Researcher: The target is an MmcQ/YjbR family DNA-binding protein from Microbacterium, possibly a single domain of it: MAAIEDVRALGTELERSYPVRVRGRLKFRVGQLVYVAFSLDESVMGFAFPKEEREALVGGDPRKFQMPSTSDLRFNWVHAELAALEPAEARELVVDAWRMVVPNKLARAYDLAHPGGPG

The starting nanobody, numbered sequentially along its chain, is: EVQLVESGGGLVQPGGSLRLSCTASGMIVIIFRQGWYRQAPGNQRELAATITINGTITYADSVKGRFTISRDKNTVYLQMNSLKPEDTAVYYCHLRVYTLRGPFAHYWGQGTQVTVSS

The predicted pose of the binder on its target:
Amino acid sequence: MAAIEDVRALGTELERSYPVRVRGRLKFRVGQLVYVAFSLDESVMGFAFPKEEREALVGGDPRKFQMPSTSDLRFNWVHAELAALEPAEARELVVDAWRMVVPNKLARAYDLAHPGGPG
Amino acid sequence: EVQLVESGGGLVQPGGSLRLSCTASGMIVIIFRQGWYRQAPGNQRELAATITINGTITYADSVKGRFTISRDKNTVYLQMNSLKPEDTAVYYCHLRVYTLRGPFAHYWGQGTQVTVSS
């Protein structure tokens, strides 16, 4: 259902966000912070998400969401299968992840400009 | 299925206060965003205040400093102080959630009337 093309533009369009490739994997960054990263085959999206909430997310829909690797458990990070998401759903997750890595005033400016959420 | 119960609207004089509340029930896994939107007669629905899962709060410029959004579990509140006639509108509770049986969904309350009139 969703694919990387459904979220690729957000990696450039969100304020202070820029895409990079590291060993072939596309990532979205703000400064030095990676807030979205894709697997090499682009089927899995890793994204910033409150670690206190991620077990509930994964348990609620384990087809869509998976725990990160053991080495990443200490970070605010979770995985999603892109094909199990709706495109709008994937875009909202990217914007949520971006909110975690920018100053609050940028997140507020985004919300005022997009009262219905990302398009 | 998620149900929303809104309360706290009514008629108040300018300068007065009201507190809106909205309690969600149902098979909710995660609440990503909660908030209040308002619609005055003849206008489009507009954002008044939101709070996201990571704690980011956004206010419309027209209400900043007078309205305070807060939450407690599945309940979101809007404290409205120093009310003006321009705040007269139907106020709608909004949730963006994941539920156990589906993708994320957006739920809207039925709306509660706030009237500020002398």

Modeller: Every structure and binding outcome discussed here is a computational prediction, not a measurement.

Researcher: What does the replacement R96Y, in the binder's CDR3, do?

Modeller: It leaves predicted binding about the same, so the starting sequence remains the working design. Arginine forms salt bridges with the target's E92 and D96, whereas tyrosine only rests against E92. The binder's R33 takes over both bridges, which may compensate, though its Y37 loses a hydrogen bond to the backbone of target P115.

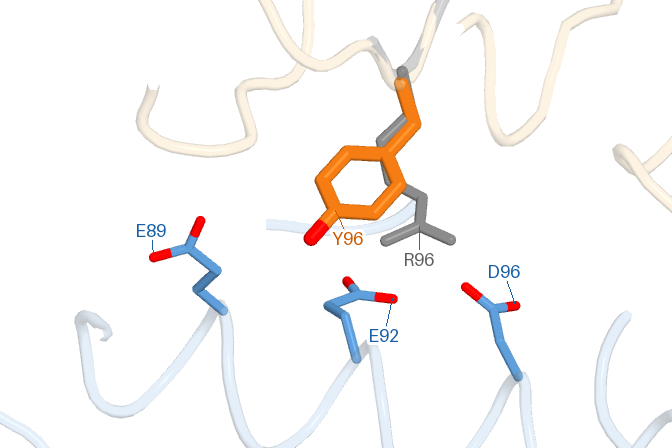
R96Y near target E89, E92 and D96, with the old side chain gray, the new one orange and target residues blue. Dashes in these pictures mark polar contacts in a single prediction; the discussion ignores those that don't recur across predictions.

Researcher: What about R33K in CDR1, with R96K and L100Y in CDR3?

Modeller: That combination ranks lower and is dropped. Originally, R33 lies near the target's like-charged R99, R96 bridges to the acidic pair, and L100 grazes target G60. Lysine preserves the charges, but the variant has no reliable placement on the target, so no single replacement can be blamed.

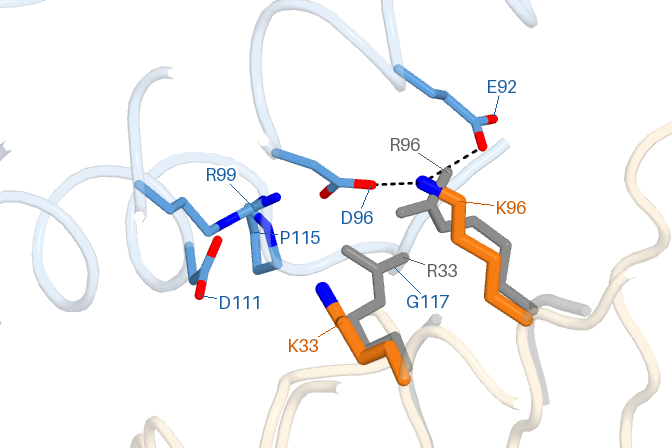
R96K and R33K with target residues including E92, D96 and R99.

Researcher: And Y59F in CDR2, together with R96V and Y98V?

Modeller: These are predicted to impair binding, and the working design stands. Y59 only brushes target L112, but valines remove the charge of R96 and the ring that Y98 lays against target F65. Those losses could matter, although the predicted arrangement is too uncertain to tell.

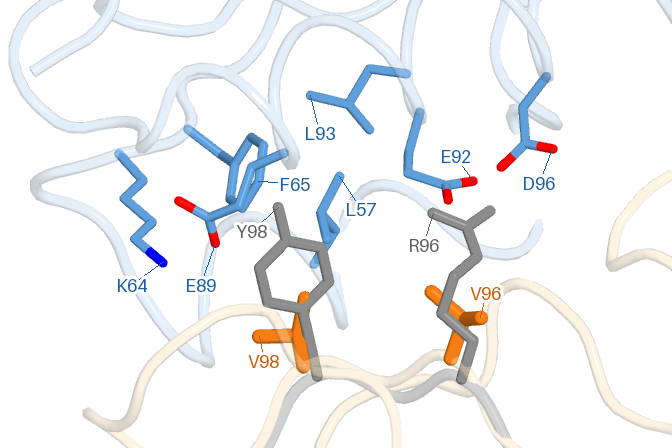
Y98V and R96V with target residues including F65, E92 and D96.

Researcher: How does R96F fare alone?

Modeller: It ranks about level, so arginine stays. Like tyrosine, phenylalanine keeps contact with target E92 while giving up the salt bridges, and the binder's R33 again pairs with E92. Position 96 apparently can do without a charge when a neighbor supplies one.

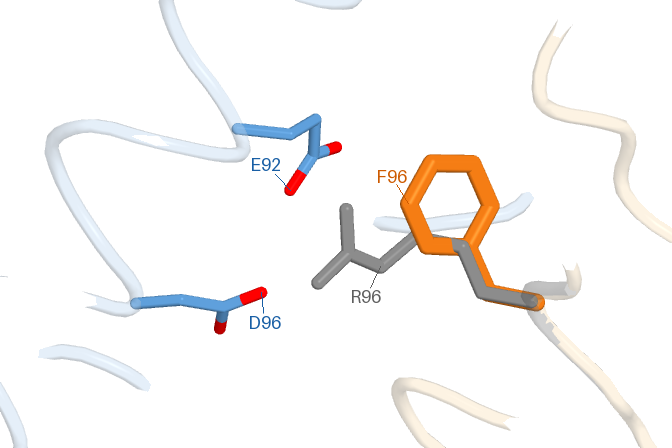
R96F beside target E92 and D96.

Researcher: Suppose the round combines I53G and N54L in CDR2 with L100D.

Modeller: The variant comes out behind in the prediction and is set aside. In the working design, I53 sits against target F49 and E53, and N54 against target M100. Glycine removes a hydrophobic side chain and loosens the backbone, a plausible cost, but with three replacements and no dependable pose the cause stays open.

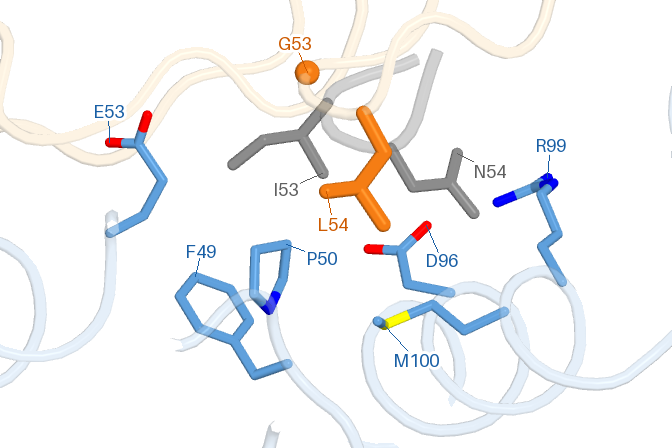
N54L and I53G, overlaid on the earlier design's pose, near target F49, E53 and M100.

Researcher: What happens with L100S, G102Y and F104H, all in CDR3?

Modeller: They rank lower and are not kept. L100 and G102 have only glancing contacts, while F104 lies against target E89 and E92 and hydrogen-bonds to E89 through its backbone. A bulky ring replacing glycine, or a more polar ring at 104, might disturb the loop, but the prediction settles on no pose that would show it.

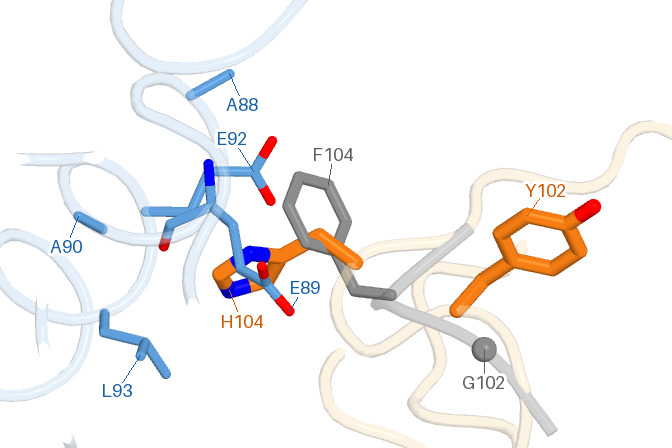
F104H and G102Y, overlaid on the earlier design's pose, near target E89, E92 and L93.

Researcher: What does T52H do in CDR2?

Modeller: It is predicted to improve binding greatly and enters the working design. Threonine scarcely reaches target R99. Histidine lies against both R99 and the target's D111 and hydrogen-bonds to D111, and the binder's framework residue L47 now meets D111 too. A longer, polar ring seems well suited to spanning these oppositely charged residues.

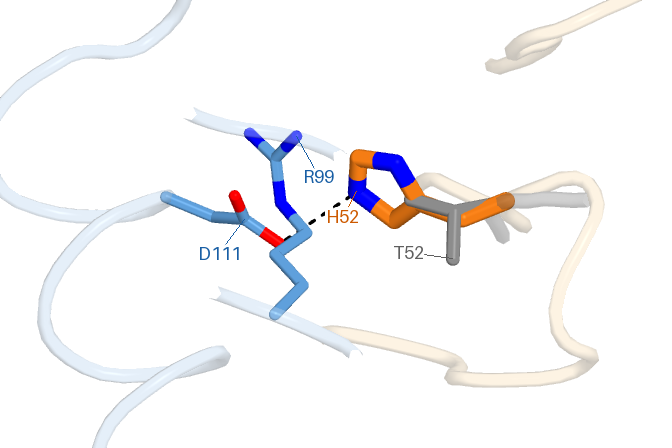
T52H with target R99 and D111.

Researcher: How about I30V in CDR1?

Modeller: Valine comes out far ahead in the prediction and is carried forward. Isoleucine touches the target's E53, A56 and L57. Valine, one carbon smaller, keeps the latter two, and the binder's V29 gains contact with A56. The loop may sit more comfortably against this helix, but such modest shifts don't account for so large a gain.

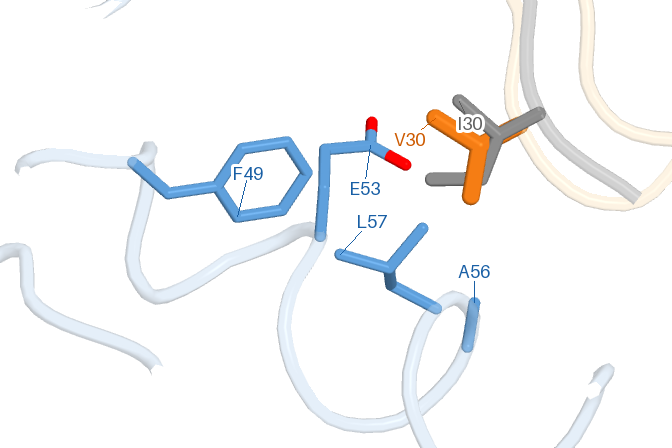
I30V near target E53, A56 and L57.

Researcher: The next round brings L100Y, R101K and F104I. What is the result?

Modeller: Together they rank higher, and all three join the working design. Y100 rests on target G60, which leucine only grazed. K101 keeps arginine's backbone hydrogen bond to G60, though it lies near the target's positive R63. I104 trades contact with target E92 for the hydrophobic L93 and adds a backbone hydrogen bond to E89.

Meanwhile, the binder's Y98 leaves E89 for G60 and a hydrogen bond to the backbone of target D61. CDR3 may fit better overall, but the credit belongs to the set.

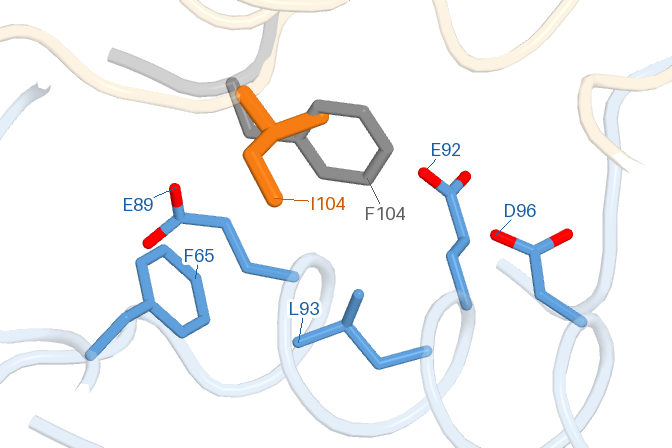
F104I with target residues including E89, E92 and L93.

Researcher: What does T56N change in CDR2?

Modeller: Predicted binding hardly moves, so threonine stays. It skims the target's N104 and A107, and asparagine does likewise while also brushing R99. Both are small polar residues at the rim of the interface, which probably explains the tolerance.

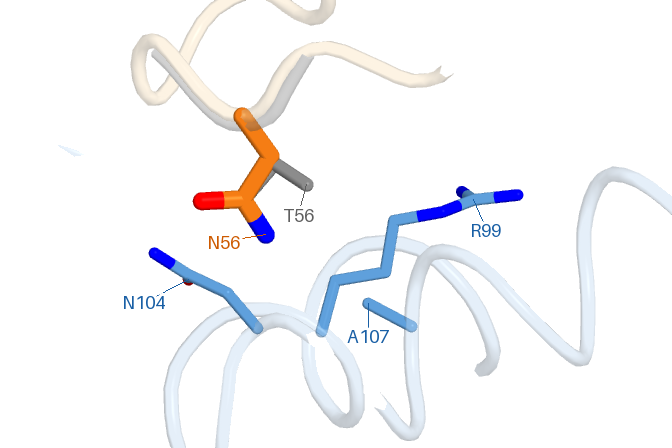
T56N near target R99, N104 and A107.

Researcher: And F32Y in CDR1?

Modeller: That is predicted to impair binding, and phenylalanine is retained. F32 nestles among the target's F49, L57 and L93, all hydrophobic. Tyrosine loses L57 and reaches target D96, while the binder's Y98 shifts from G60 and D61 back to E89. The added hydroxyl probably suits this oily patch poorly and displaces the ring.

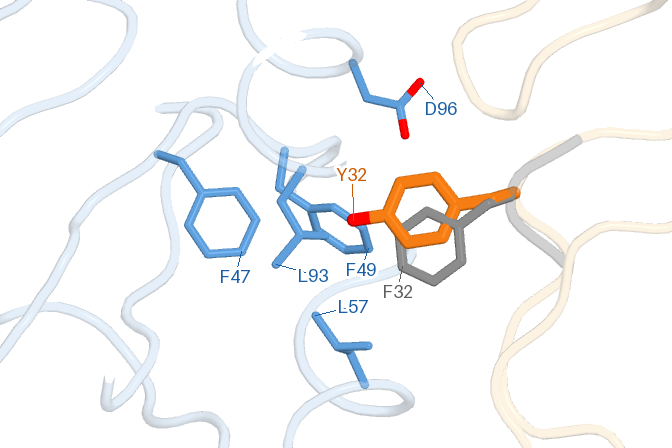
F32Y with target residues including F49, L57, L93 and D96.

Researcher: How does N54I fare in CDR2?

Modeller: It ranks far lower and is discarded. Asparagine lies against target M100, so a hydrophobic replacement might look attractive, yet the isoleucine variant has no trustworthy pose. Leucine here was also part of a lower-ranked set. Asparagine may support a loop shape that these side chains disfavor, though the contacts don't establish that.

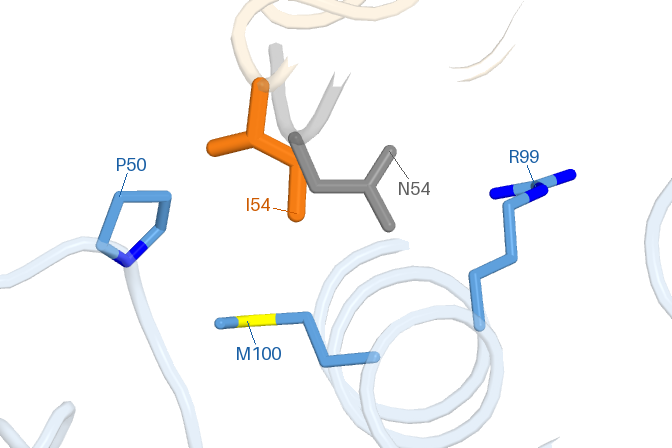
N54I, overlaid on the earlier design's pose, near target P50, R99 and M100.

Researcher: What about Y59H?

Modeller: The prediction is essentially unchanged, as is the working design. Either ring makes only a faint contact with target L112, so this CDR2 position seems to contribute little directly.

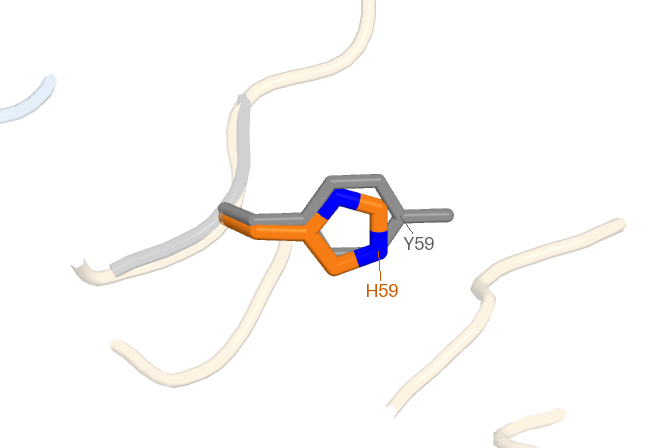
Y59H, with no target residue close enough to be drawn.

Researcher: What comes of F32W, R96K and P103W together?

Modeller: They come out far behind in the prediction, and none is kept. W32 retains the three hydrophobic partners and adds a hydrogen bond to target D96. K96 keeps both salt bridges but lies near the target's positive R99, and W103, like proline, merely grazes target K64 and E89.

Elsewhere, the binder's H52 leaves target D111 and bonds to D96, and its T58 no longer lies against D111. Weakening that anchor may outweigh the new bonds, though the responsible replacement can't be singled out.

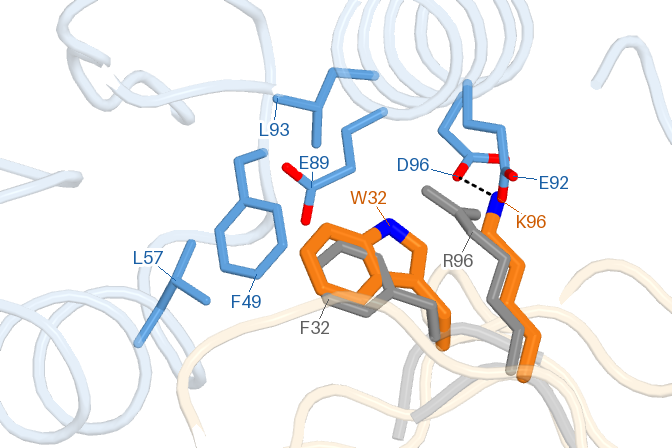
F32W and R96K with target residues including F49, L57, E92 and D96.

Researcher: What does Y100N do?

Modeller: It ranks about the same, so tyrosine remains. Asparagine still rests on target G60 and adds a hydrogen bond to its backbone, while the binder's V29 and Y98 lose contact with G60 and Y98 loses its bond to target D61. These changes may offset one another, and a ring at 100 appears optional.

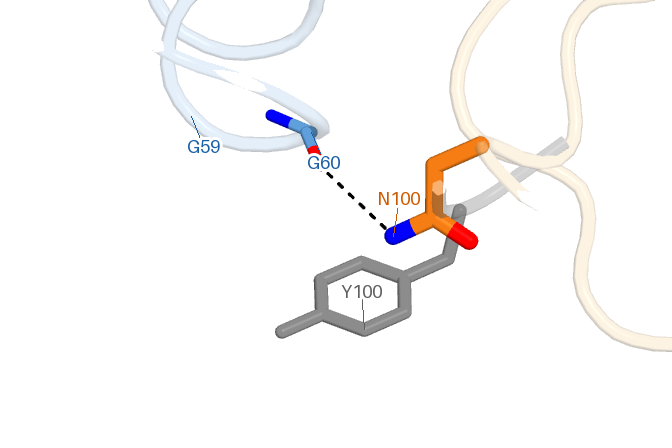
Y100N beside target G59 and G60.

Researcher: And R33N, T58M and G102L, one in each CDR?

Modeller: The set is predicted to impair binding and is left out. N33 escapes the like charge of target R99 but finds no steady partner. T58 lies against target R108, D111 and L112 and hydrogen-bonds to D111, whereas methionine, lacking a hydroxyl, contacts only A107 and R108. L102 loses glycine's backbone bond to target K64, and the binder's H52 loses a bond to R99 and its packing against D111. The lost polar contacts are a likely cost, but these replacements aren't tested separately.

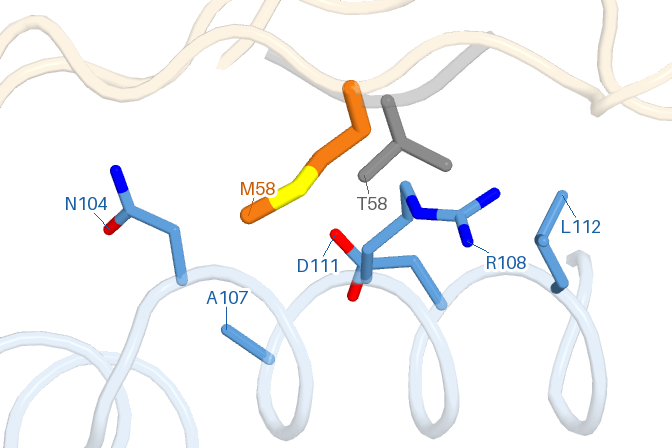
T58M with target residues including A107, R108, D111 and L112.

Researcher: How does V30L compare?

Modeller: It comes out level in the prediction, and valine is kept. Leucine covers target A56 and L57 and also reaches E53, as isoleucine did. Neither size nor touching E53 therefore explains isoleucine's lower rank, so its particular shape may be the issue.

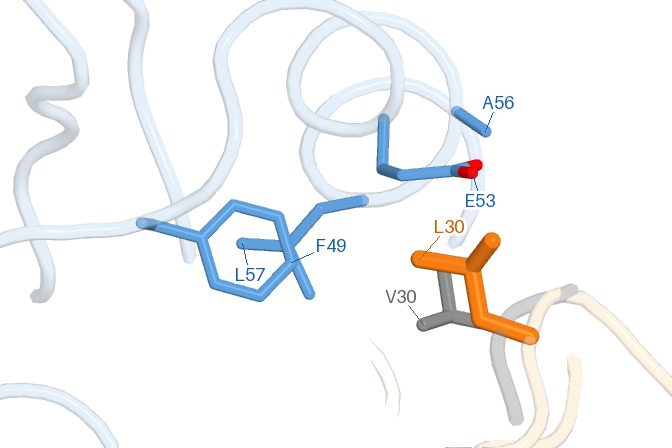
V30L near target E53, A56 and L57.

Researcher: What about Y98F?

Modeller: It makes no appreciable difference to predicted binding, so tyrosine stays. Phenylalanine keeps the contacts with target L57, G60 and F65 and gives up the hydrogen bond to the backbone of D61. That suggests the ring does the useful work here and the hydroxyl is dispensable.

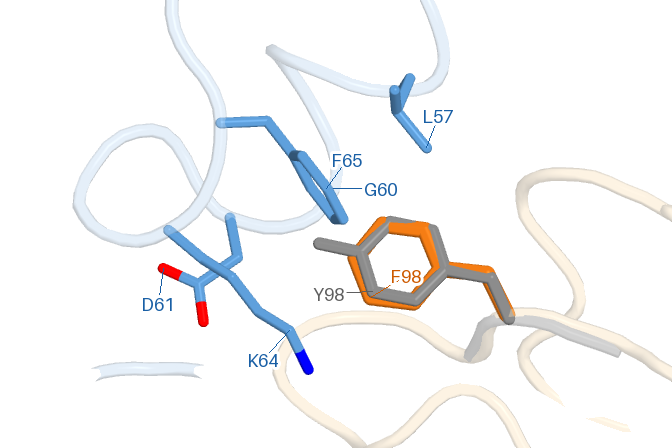
Y98F with target residues including L57, G60, D61 and F65.

Researcher: Which design ranks highest overall?

Modeller: The one carrying I30V, T52H, L100Y, R101K and F104I, which ranks far above the start and has a confidently predicted interface: EVQLVESGGGLVQPGGSLRLSCTASGMIVVIFRQGWYRQAPGNQRELAATIHINGTITYADSVKGRFTISRDKNTVYLQMNSLKPEDTAVYYCHLRVYTYKGPIAHYWGQGTQVTVSS

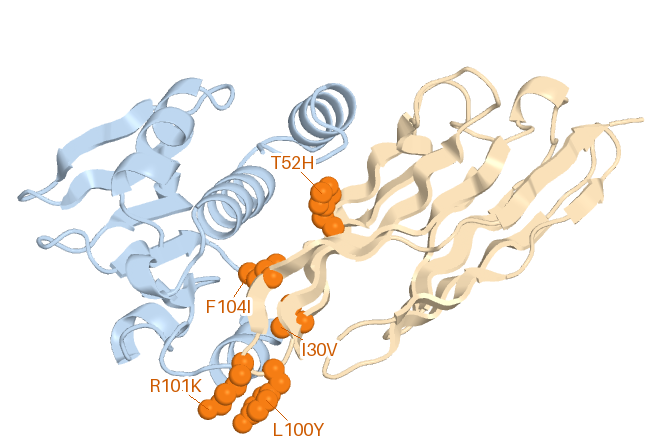
The whole final complex, with the target pale blue, the binder pale orange and side chains that differ from the start as orange spheres.

Researcher: So what does this target want from a binder?

Modeller: The predictions favor nonpolar side chains over the target's F49, A56, L57, F65 and L93. On the binder, that means phenylalanine at 32, valine or leucine at 30 and an aromatic ring at 98, supported by isoleucines at 53 and 104, although neither of those is tested alone.

Around target R99 and D111, they favor hydrogen-bonding groups, above all histidine at binder position 52, with T58 alongside, and they favor keeping N54 against target M100. The CDR3 backbone bonds to target G60, K64 and E89. Binder R96 pairs with the acidic E92 and D96, though an aromatic residue did as well in the starting design, where R33 stepped in. Binder positions 56, 59 and 100 tolerate the single replacements tried.

The predictions argue against isoleucine at 30 or 54, tyrosine at 32, and combinations that pull H52 and T58 away from the target's D111.